# Reading substitutions in a minibinder for TOC75-3

The target is the POTRA domain of chloroplastic TOC75-3 from Arabidopsis thaliana.

Target sequence: TWQSADRFRCINVGLMVQSKPIEMDSDMTDKEKLEYYRSLEKDYKRRIDRARPCLLPAPVYGEVMQMLRDQGKVSARLLQRIRDRVQKWYHDEGYACAQVVNFGNLNTKEVVCEVVEG

Starting binder: SEEELSEELEAIIDEALEVAESGGGFDAQIKVLELLEEAEEKAESPEEFLRFHRQLLRRMHPNSPAIRLVFQFYEAYEEAAEEQ

Structure prediction before any mutation:
């Protein structure tokens, strides 16, 4: 039973360090991979707990939360709409290089949007 | 257990793997999510879609930038299936 998201959090992730996928031993069992992925989720939750909030004002948060409530289910189209709205605000305010670079917590009621503010 | 996927779902896995290796930005995340949505629509049963998900997770490199997206949806779908 998939949970509908109805809350929104935008975090400032600073400079995004691009890295190529690390070459890893492909001998991991399915169980070992799942445990690793669960650890990545724990690490992510710790990271967002400590992240700086975005500059977005309350009206933009309100607009995004309404989009989530109206649709109820996360989809590619919904995330694009959210990205477009968030980036529009930044660009209108003069942050010409601001980019939405990721969404997280998509399996929770609170969607996290990650922005590099520039 | 070993279970086969339709040719169409296999092609979607191949495309998702290629996208996942190309980078980790928003465009890649969106494309992978679009492919998951396409696979869900084309799967003939929830069980086939879950098989698709497991195979995608098995074959995707653990360090892929898209891996958390795929894993998040897998956990949600697996949890829903277990309630049956």
């Amino acid at each position: 039973t998939w949970q509908s998201a109805d809350r929104f959090r935008c975090i400032n992730v600073g400079l995004m360090v691009q890295s190529k996928p690390i070459e890893m031993d492909s001998d991991m069992t399915d169980k070992e991979k799942l445990e690793y992925y669960r650890s990545l989720e724990k690490d992510y939750k710790r990271r967002i707990d400590r992240a700086r909030p975005c500059l977005l004002p309350a009206p933009v948060y309100g607009e995004v939360m309404q989009m989530l409530r109206d649709q109820g289910k996360v989809s590619a189209r919904l995330l694009q709409r959210i990205r477009d709205r968030v980036q529009k605000w930044y660009h209108d305010e003069g942050y010409a290089c601001a980019q939405v670079v990721n969404f997280g917590n998509l399996n929770t009621k609170e969607v996290v949007c990650e922005v590099v503010e520039g | 257990s070993e279970e086969e996927l339709s040719e169409e779902l296999e092609a979607i896995i191949d495309e998702a793997l290629e996208v996942a290796e190309s980078g980790g930005g928003f465009d890649a995340q969106i494309k992978v999510l679009e492919l998951l949505e396409e696979a869900e629509e084309k799967a003939e049963s929830p069980e086939e879609f879950l098989r698709f998900h497991r195979q995608l997770l098995r074959r995707m490199h653990p360090n892929s930038p898209a891996i958390r997206l795929v894993f998040q949806f897998y956990e949600a779908y697996e949890e829903a299936a277990e309630e049956q």

Every structure and effect here is a computational prediction, and no binding has been measured.

## 1. Mutant Q72A+A80T

Problem: On binder helix 4, Q72 hydrogen-bonds to target E41 and L106, while A80 grazes target T1. What do alanine and threonine do here?

Solution: The predicted effect is neutral, so the starting design remains the current lead. A72 loses both bonds, while T80 bonds to the backbone of target T1. Loss and gain may cancel.

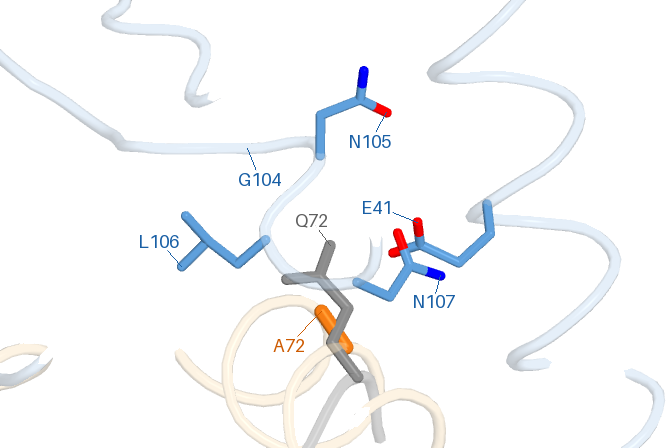
Q72A beside target E41, L106 and N107, with the old side chain gray, the new one orange and target residues blue. Throughout, dashed lines are the polar contacts of just the one model drawn; some don't hold up in repeat predictions, and the text doesn't count them.

## 2. Mutant E37V+P62W

Problem: Binder E37, on helix 2, bonds to the backbone of target A76, and the binder's loop residue P62 rests on target Y36. What happens when both are replaced?

Solution: The predicted effect is strongly negative, and neither substitution is kept. The mutant cannot be placed reliably on the target. A lost bond or an oversized loop residue could be responsible.

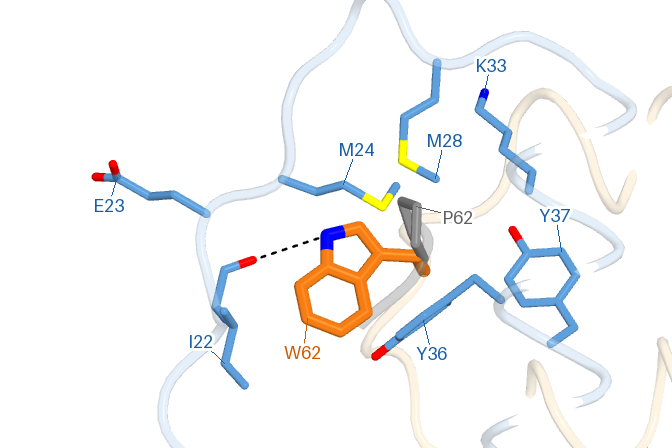
P62W with target M24, M28, K33 and Y36.

## 3. Mutant A16I+F71Y+Y77Q

Problem: Binder F71, on helix 4, lies against target L34, Y37, R38 and E41. Binder A16 (helix 1) and Y77 (helix 4) make no lasting contact. How does this trio fare?

Solution: A slightly positive predicted effect makes this the current lead. Y71 keeps the packing and adds a hydrogen bond to target R38, Q77 bonds to target T1, and I16 stays off the interface. Either new bond may help.

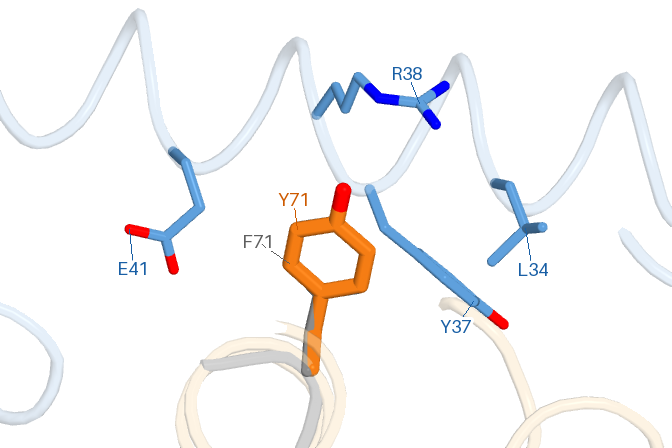
F71Y among target L34, Y37, R38 and E41.

## 4. Mutant Q29F+I67V+Q77R

Problem: Binder Q29, on helix 2, hydrogen-bonds to target N102 and F103. On helix 4, I67 touches target Y37 and Q77 bonds to target T1. What follows from changing all three?

Solution: The predicted effect is neutral, and the current lead stands. F29 trades hydrogen bonds for packing that extends to target L79, perhaps an even exchange. V67 and R77 keep the same partners.

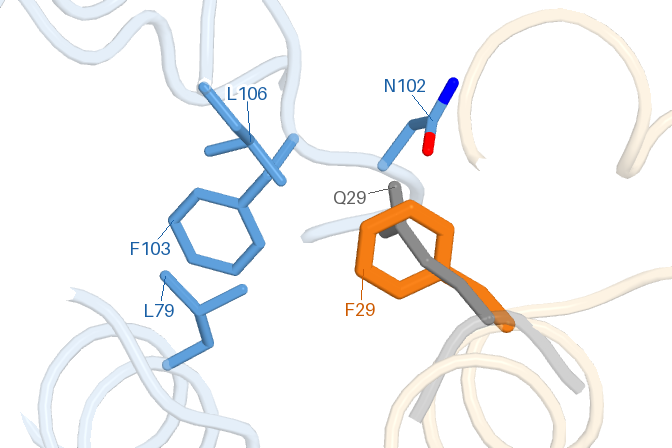
Q29F beside target L79, N102 and F103.

## 5. Mutant L36F+I67V+E75L

Problem: Binder L36, on helix 2, has no regular partner. On helix 4, I67 meets target Y37 and E75 bonds to target N107. How do three hydrophobic replacements perform?

Solution: The predicted effect is positive, and all three join the current lead. F36 brushes target W2, V67 still meets target Y37, and L75 loses contact. Binder E37 and P62 gain packing on target W2 and M28, respectively, so the benefit may be indirect.

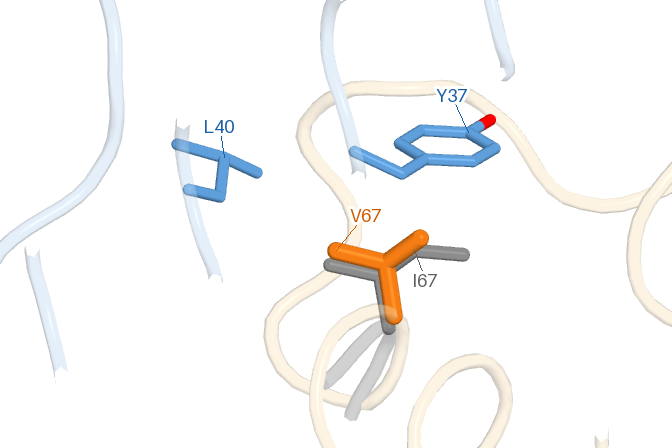
I67V near target Y37 and L40.

## 6. Mutant N63W+Y71W+F73W

Problem: Binder loop residue N63 touches target I22. On helix 4, Y71 covers target Y37, R38 and E41, and F73 covers target W2 and L106. What do three tryptophans change?

Solution: Little: the predicted effect is neutral, and none is retained. W63 reaches target S19 and K20, W71 swaps target R38 for L40, and W73 loses target L106. The larger rings seem mainly to redistribute contact.

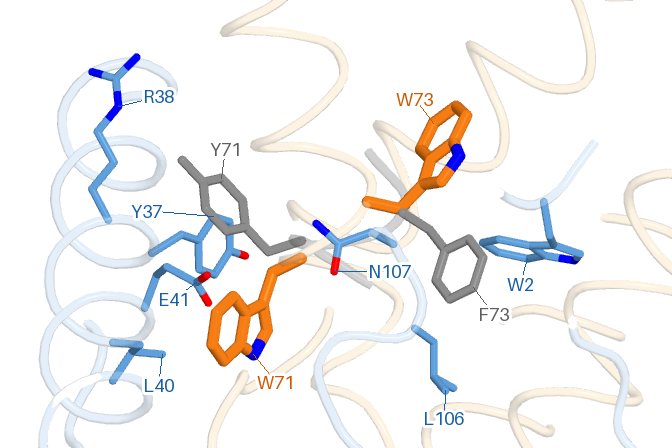
Y71W+F73W with target W2, Y37, E41 and L106.

## 7. Mutant Q29M+N63G+Q77R

Problem: Binder Q29 bonds to target N102 and F103, N63 leans on target I22, and Q77 bonds to target T1. Where does this combination lead?

Solution: The mutant is dropped, as its predicted effect is negative. M29 retains only packing on target N102 and G63 scarcely reaches target I22, although R77 adds a bond to target T1. Lost bonds at position 29 or a floppier loop may outweigh that gain.

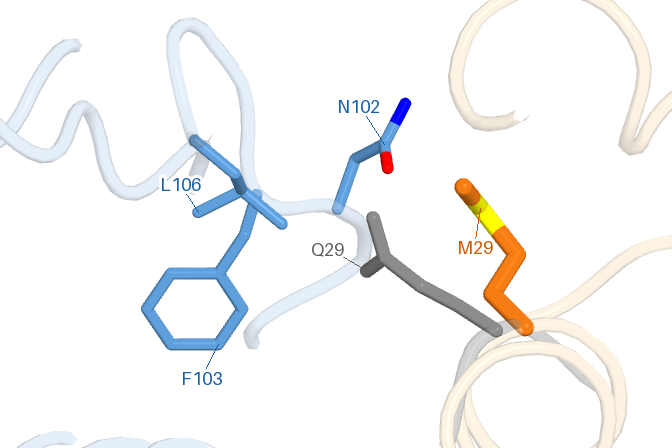
Q29M beside target N102 and F103.

## 8. Mutant Q29F+E82A

Problem: Binder Q29 has its bonds to target N102 and F103, whereas E82, on helix 4, has no stable partner. What does this pairing do?

Solution: The predicted effect is neutral, leaving the current lead in place. F29 lies against target L79, N102 and F103, and A82 stays out of contact. Binder R58 loses its salt bridge to target D30, possibly offsetting any gain.

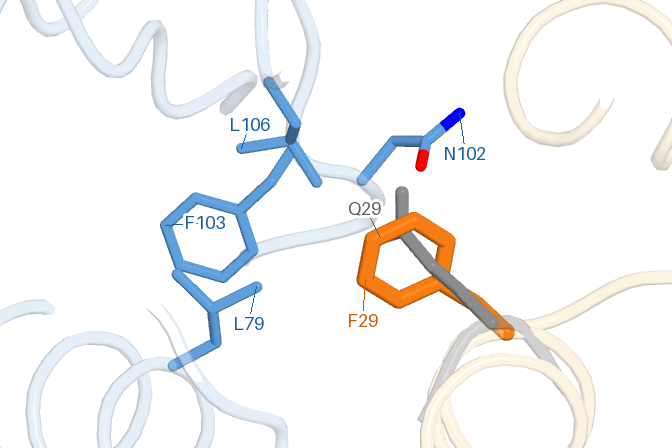
Q29F with target L79, N102, F103 and L106.

## 9. Mutant E18A+Q29F

Problem: Binder E18, on helix 1, lies off the interface. What if it becomes alanine while Q29, bonded to target N102 and F103, becomes phenylalanine?

Solution: Here the predicted effect is positive, giving a new current lead. F29 packs as in mutant 8, and A18 has no steady partner. The salt bridge from binder R58 survives and alanine may stabilize helix 1, but Q29F alone cannot take the credit.

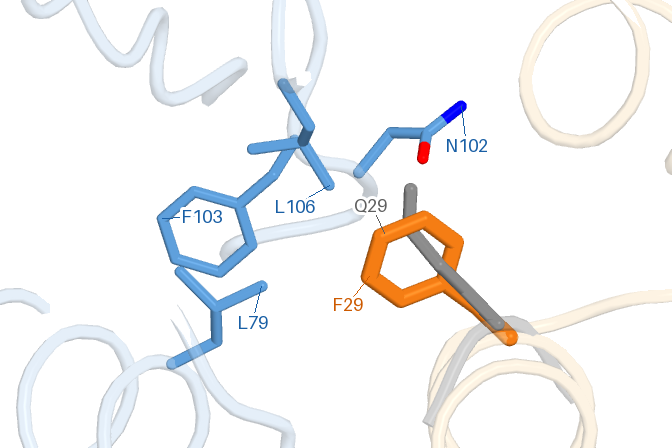
Q29F against target L79, N102 and F103.

## 10. Mutant P62L+Y71W+Q72H

Problem: Binder P62 nestles among target M24, M28, K33 and Y36. Y71 contacts target Y37, R38 and E41, and Q72 bonds to target E41 and N105. How does the design respond?

Solution: With a strongly negative predicted effect, so the current lead stays. L62 exchanges target K33 for Y37, W71 exchanges target E41 for L34, and H72 loses the bond to target N105. Binder M60 also loses its backbone bond to target K33, suggesting that proline's rigidity shapes the loop.

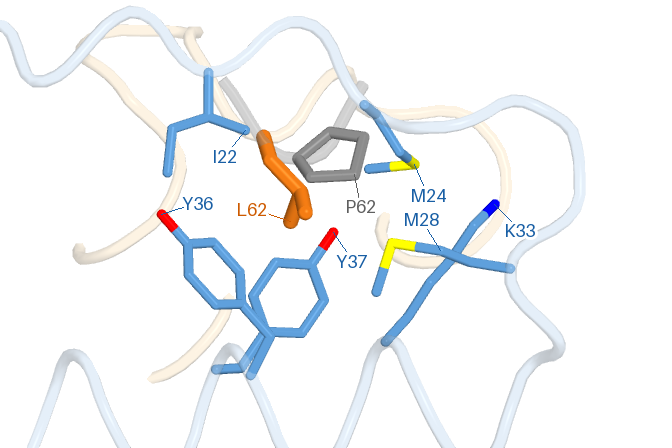
P62L among target M24, M28, K33, Y36 and Y37.

## 11. Mutant P46L+Q77R

Problem: Binder P46, on helix 3, makes no sustained contact, and Q77 only skims target W2. What comes of leucine and arginine here?

Solution: The predicted effect is strongly negative, and both are discarded. R77 bonds to target T1 and L46 remains off the interface, which hardly explains the result. Since Q77R also appears in neutral mutant 4, the lost proline is the likelier cause, perhaps by altering helix 3, where binder R58 loses contacts.

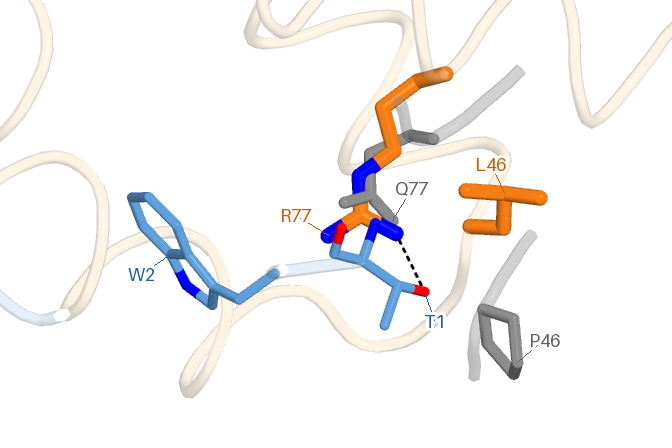
P46L+Q77R with target T1 and W2.

## 12. Mutant L33M+L75F+A76S

Problem: Binder L33, on helix 2, contacts target W2 and A76. On binder helix 4, L75 grazes target N107 and A76 rests against it. What do larger side chains do?

Solution: Their predicted effect is negative, and the current lead holds. Yet M33 adds target V74, S75, L79 and L106, F75 reaches target Y37 and R38, and S76 bonds to target N107. The cost may lie elsewhere, as binder R58 and M60 lose backbone bonds to target K33.

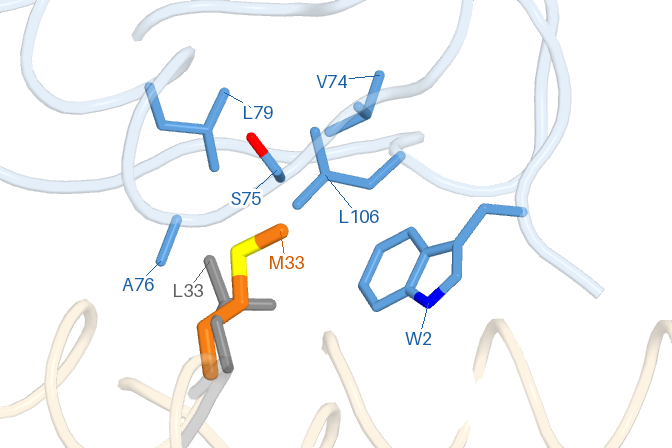
L33M amid target W2, V74, S75, A76, L79 and L106.

## 13. Mutant I30S+P62V+R68Y

Problem: Binder I30 (helix 2) touches target A76 and Q80, P62 sits among target M24, M28, K33 and Y36, and binder R68 (helix 4) forms a salt bridge with target E114. What results from replacing them?

Solution: A large negative predicted effect rules this mutant out. The binder shifts, V62 only brushes target I22, and the salt bridge disappears. New hydrogen bonds, from S30 to target Q80 and from Y68 to target Y37 and E41, apparently cannot compensate.

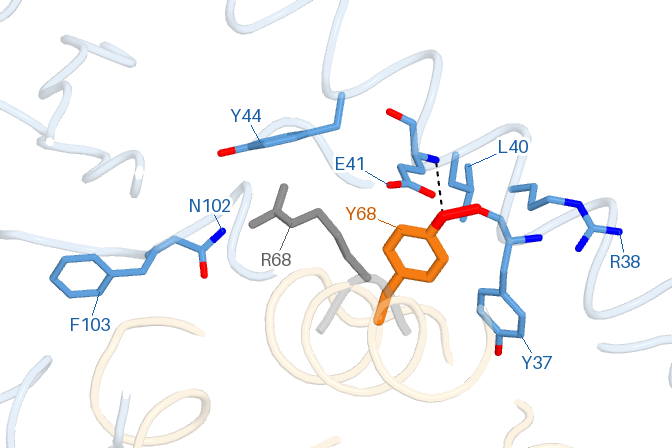
R68Y near target Y37, L40, E41 and Y44.

## 14. Mutant E37F+P62F+Y71W

Problem: Binder E37 bonds to the backbone of target A76, P62 occupies the patch around target M28, and Y71 lies along target Y37, R38 and E41. How do these aromatic substitutions fare?

Solution: The predicted effect is strongly negative, and none is adopted. F37 cannot form the hydrogen bond, F62 leaves target M24, M28 and K33 for I22, Y37 and L40, and W71 bonds to target E41. Binder R58 loses its salt bridge, so added bulk may be displacing the neighboring loop.

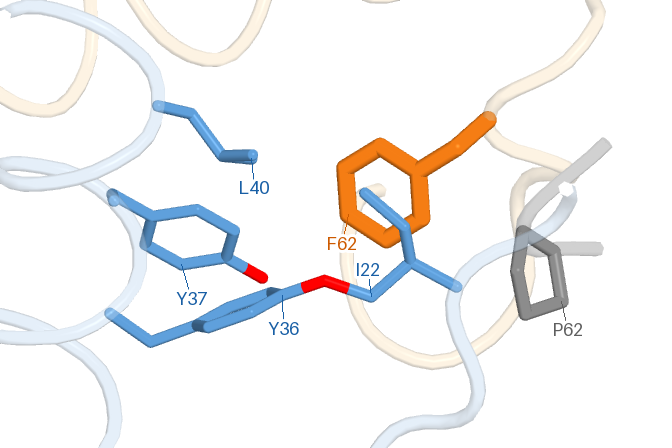
P62F, with the old binder laid onto the new pose, beside target I22, Y36, Y37 and L40.

## The resulting design

Mutant 9 is the best overall. It carries A16I+E18A+Q29F+L36F+I67V+F71Y+E75L+Y77Q, whose combined predicted effect is strongly positive relative to the start.

Final binder: SEEELSEELEAIIDEILAVAESGGGFDAFIKVLELFEEAEEKAESPEEFLRFHRQLLRRMHPNSPAVRLVYQFYLAQEEAAEEQ

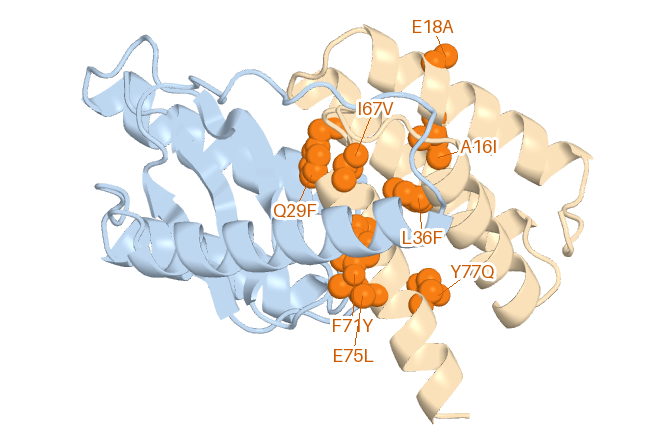
The final complex, with the target pale blue, the binder pale orange and side chains that differ from the start as orange spheres.

## What this target wants

On binder helix 2, the predictions favor hydrophobic F26, F29, I30, L33 and F36 against target W2, A76, L79, Q80 and F103, with binder E37 supplying a hydrogen bond. On helix 4, they favor aliphatic V67 and aromatic Y71 against target Y37, and aromatic F73 against target W2 and L106. Binder R58 and R68 provide positive charges for target D30 and E114, respectively.

The predictions also favor keeping the binder's prolines. Every mutant replacing P62 or P46 fares far worse, although each carries other substitutions too. Extra bulk or new contacts are best avoided when they cost binder residues 58 to 62 their modelled hold on target M28, D30 and K33.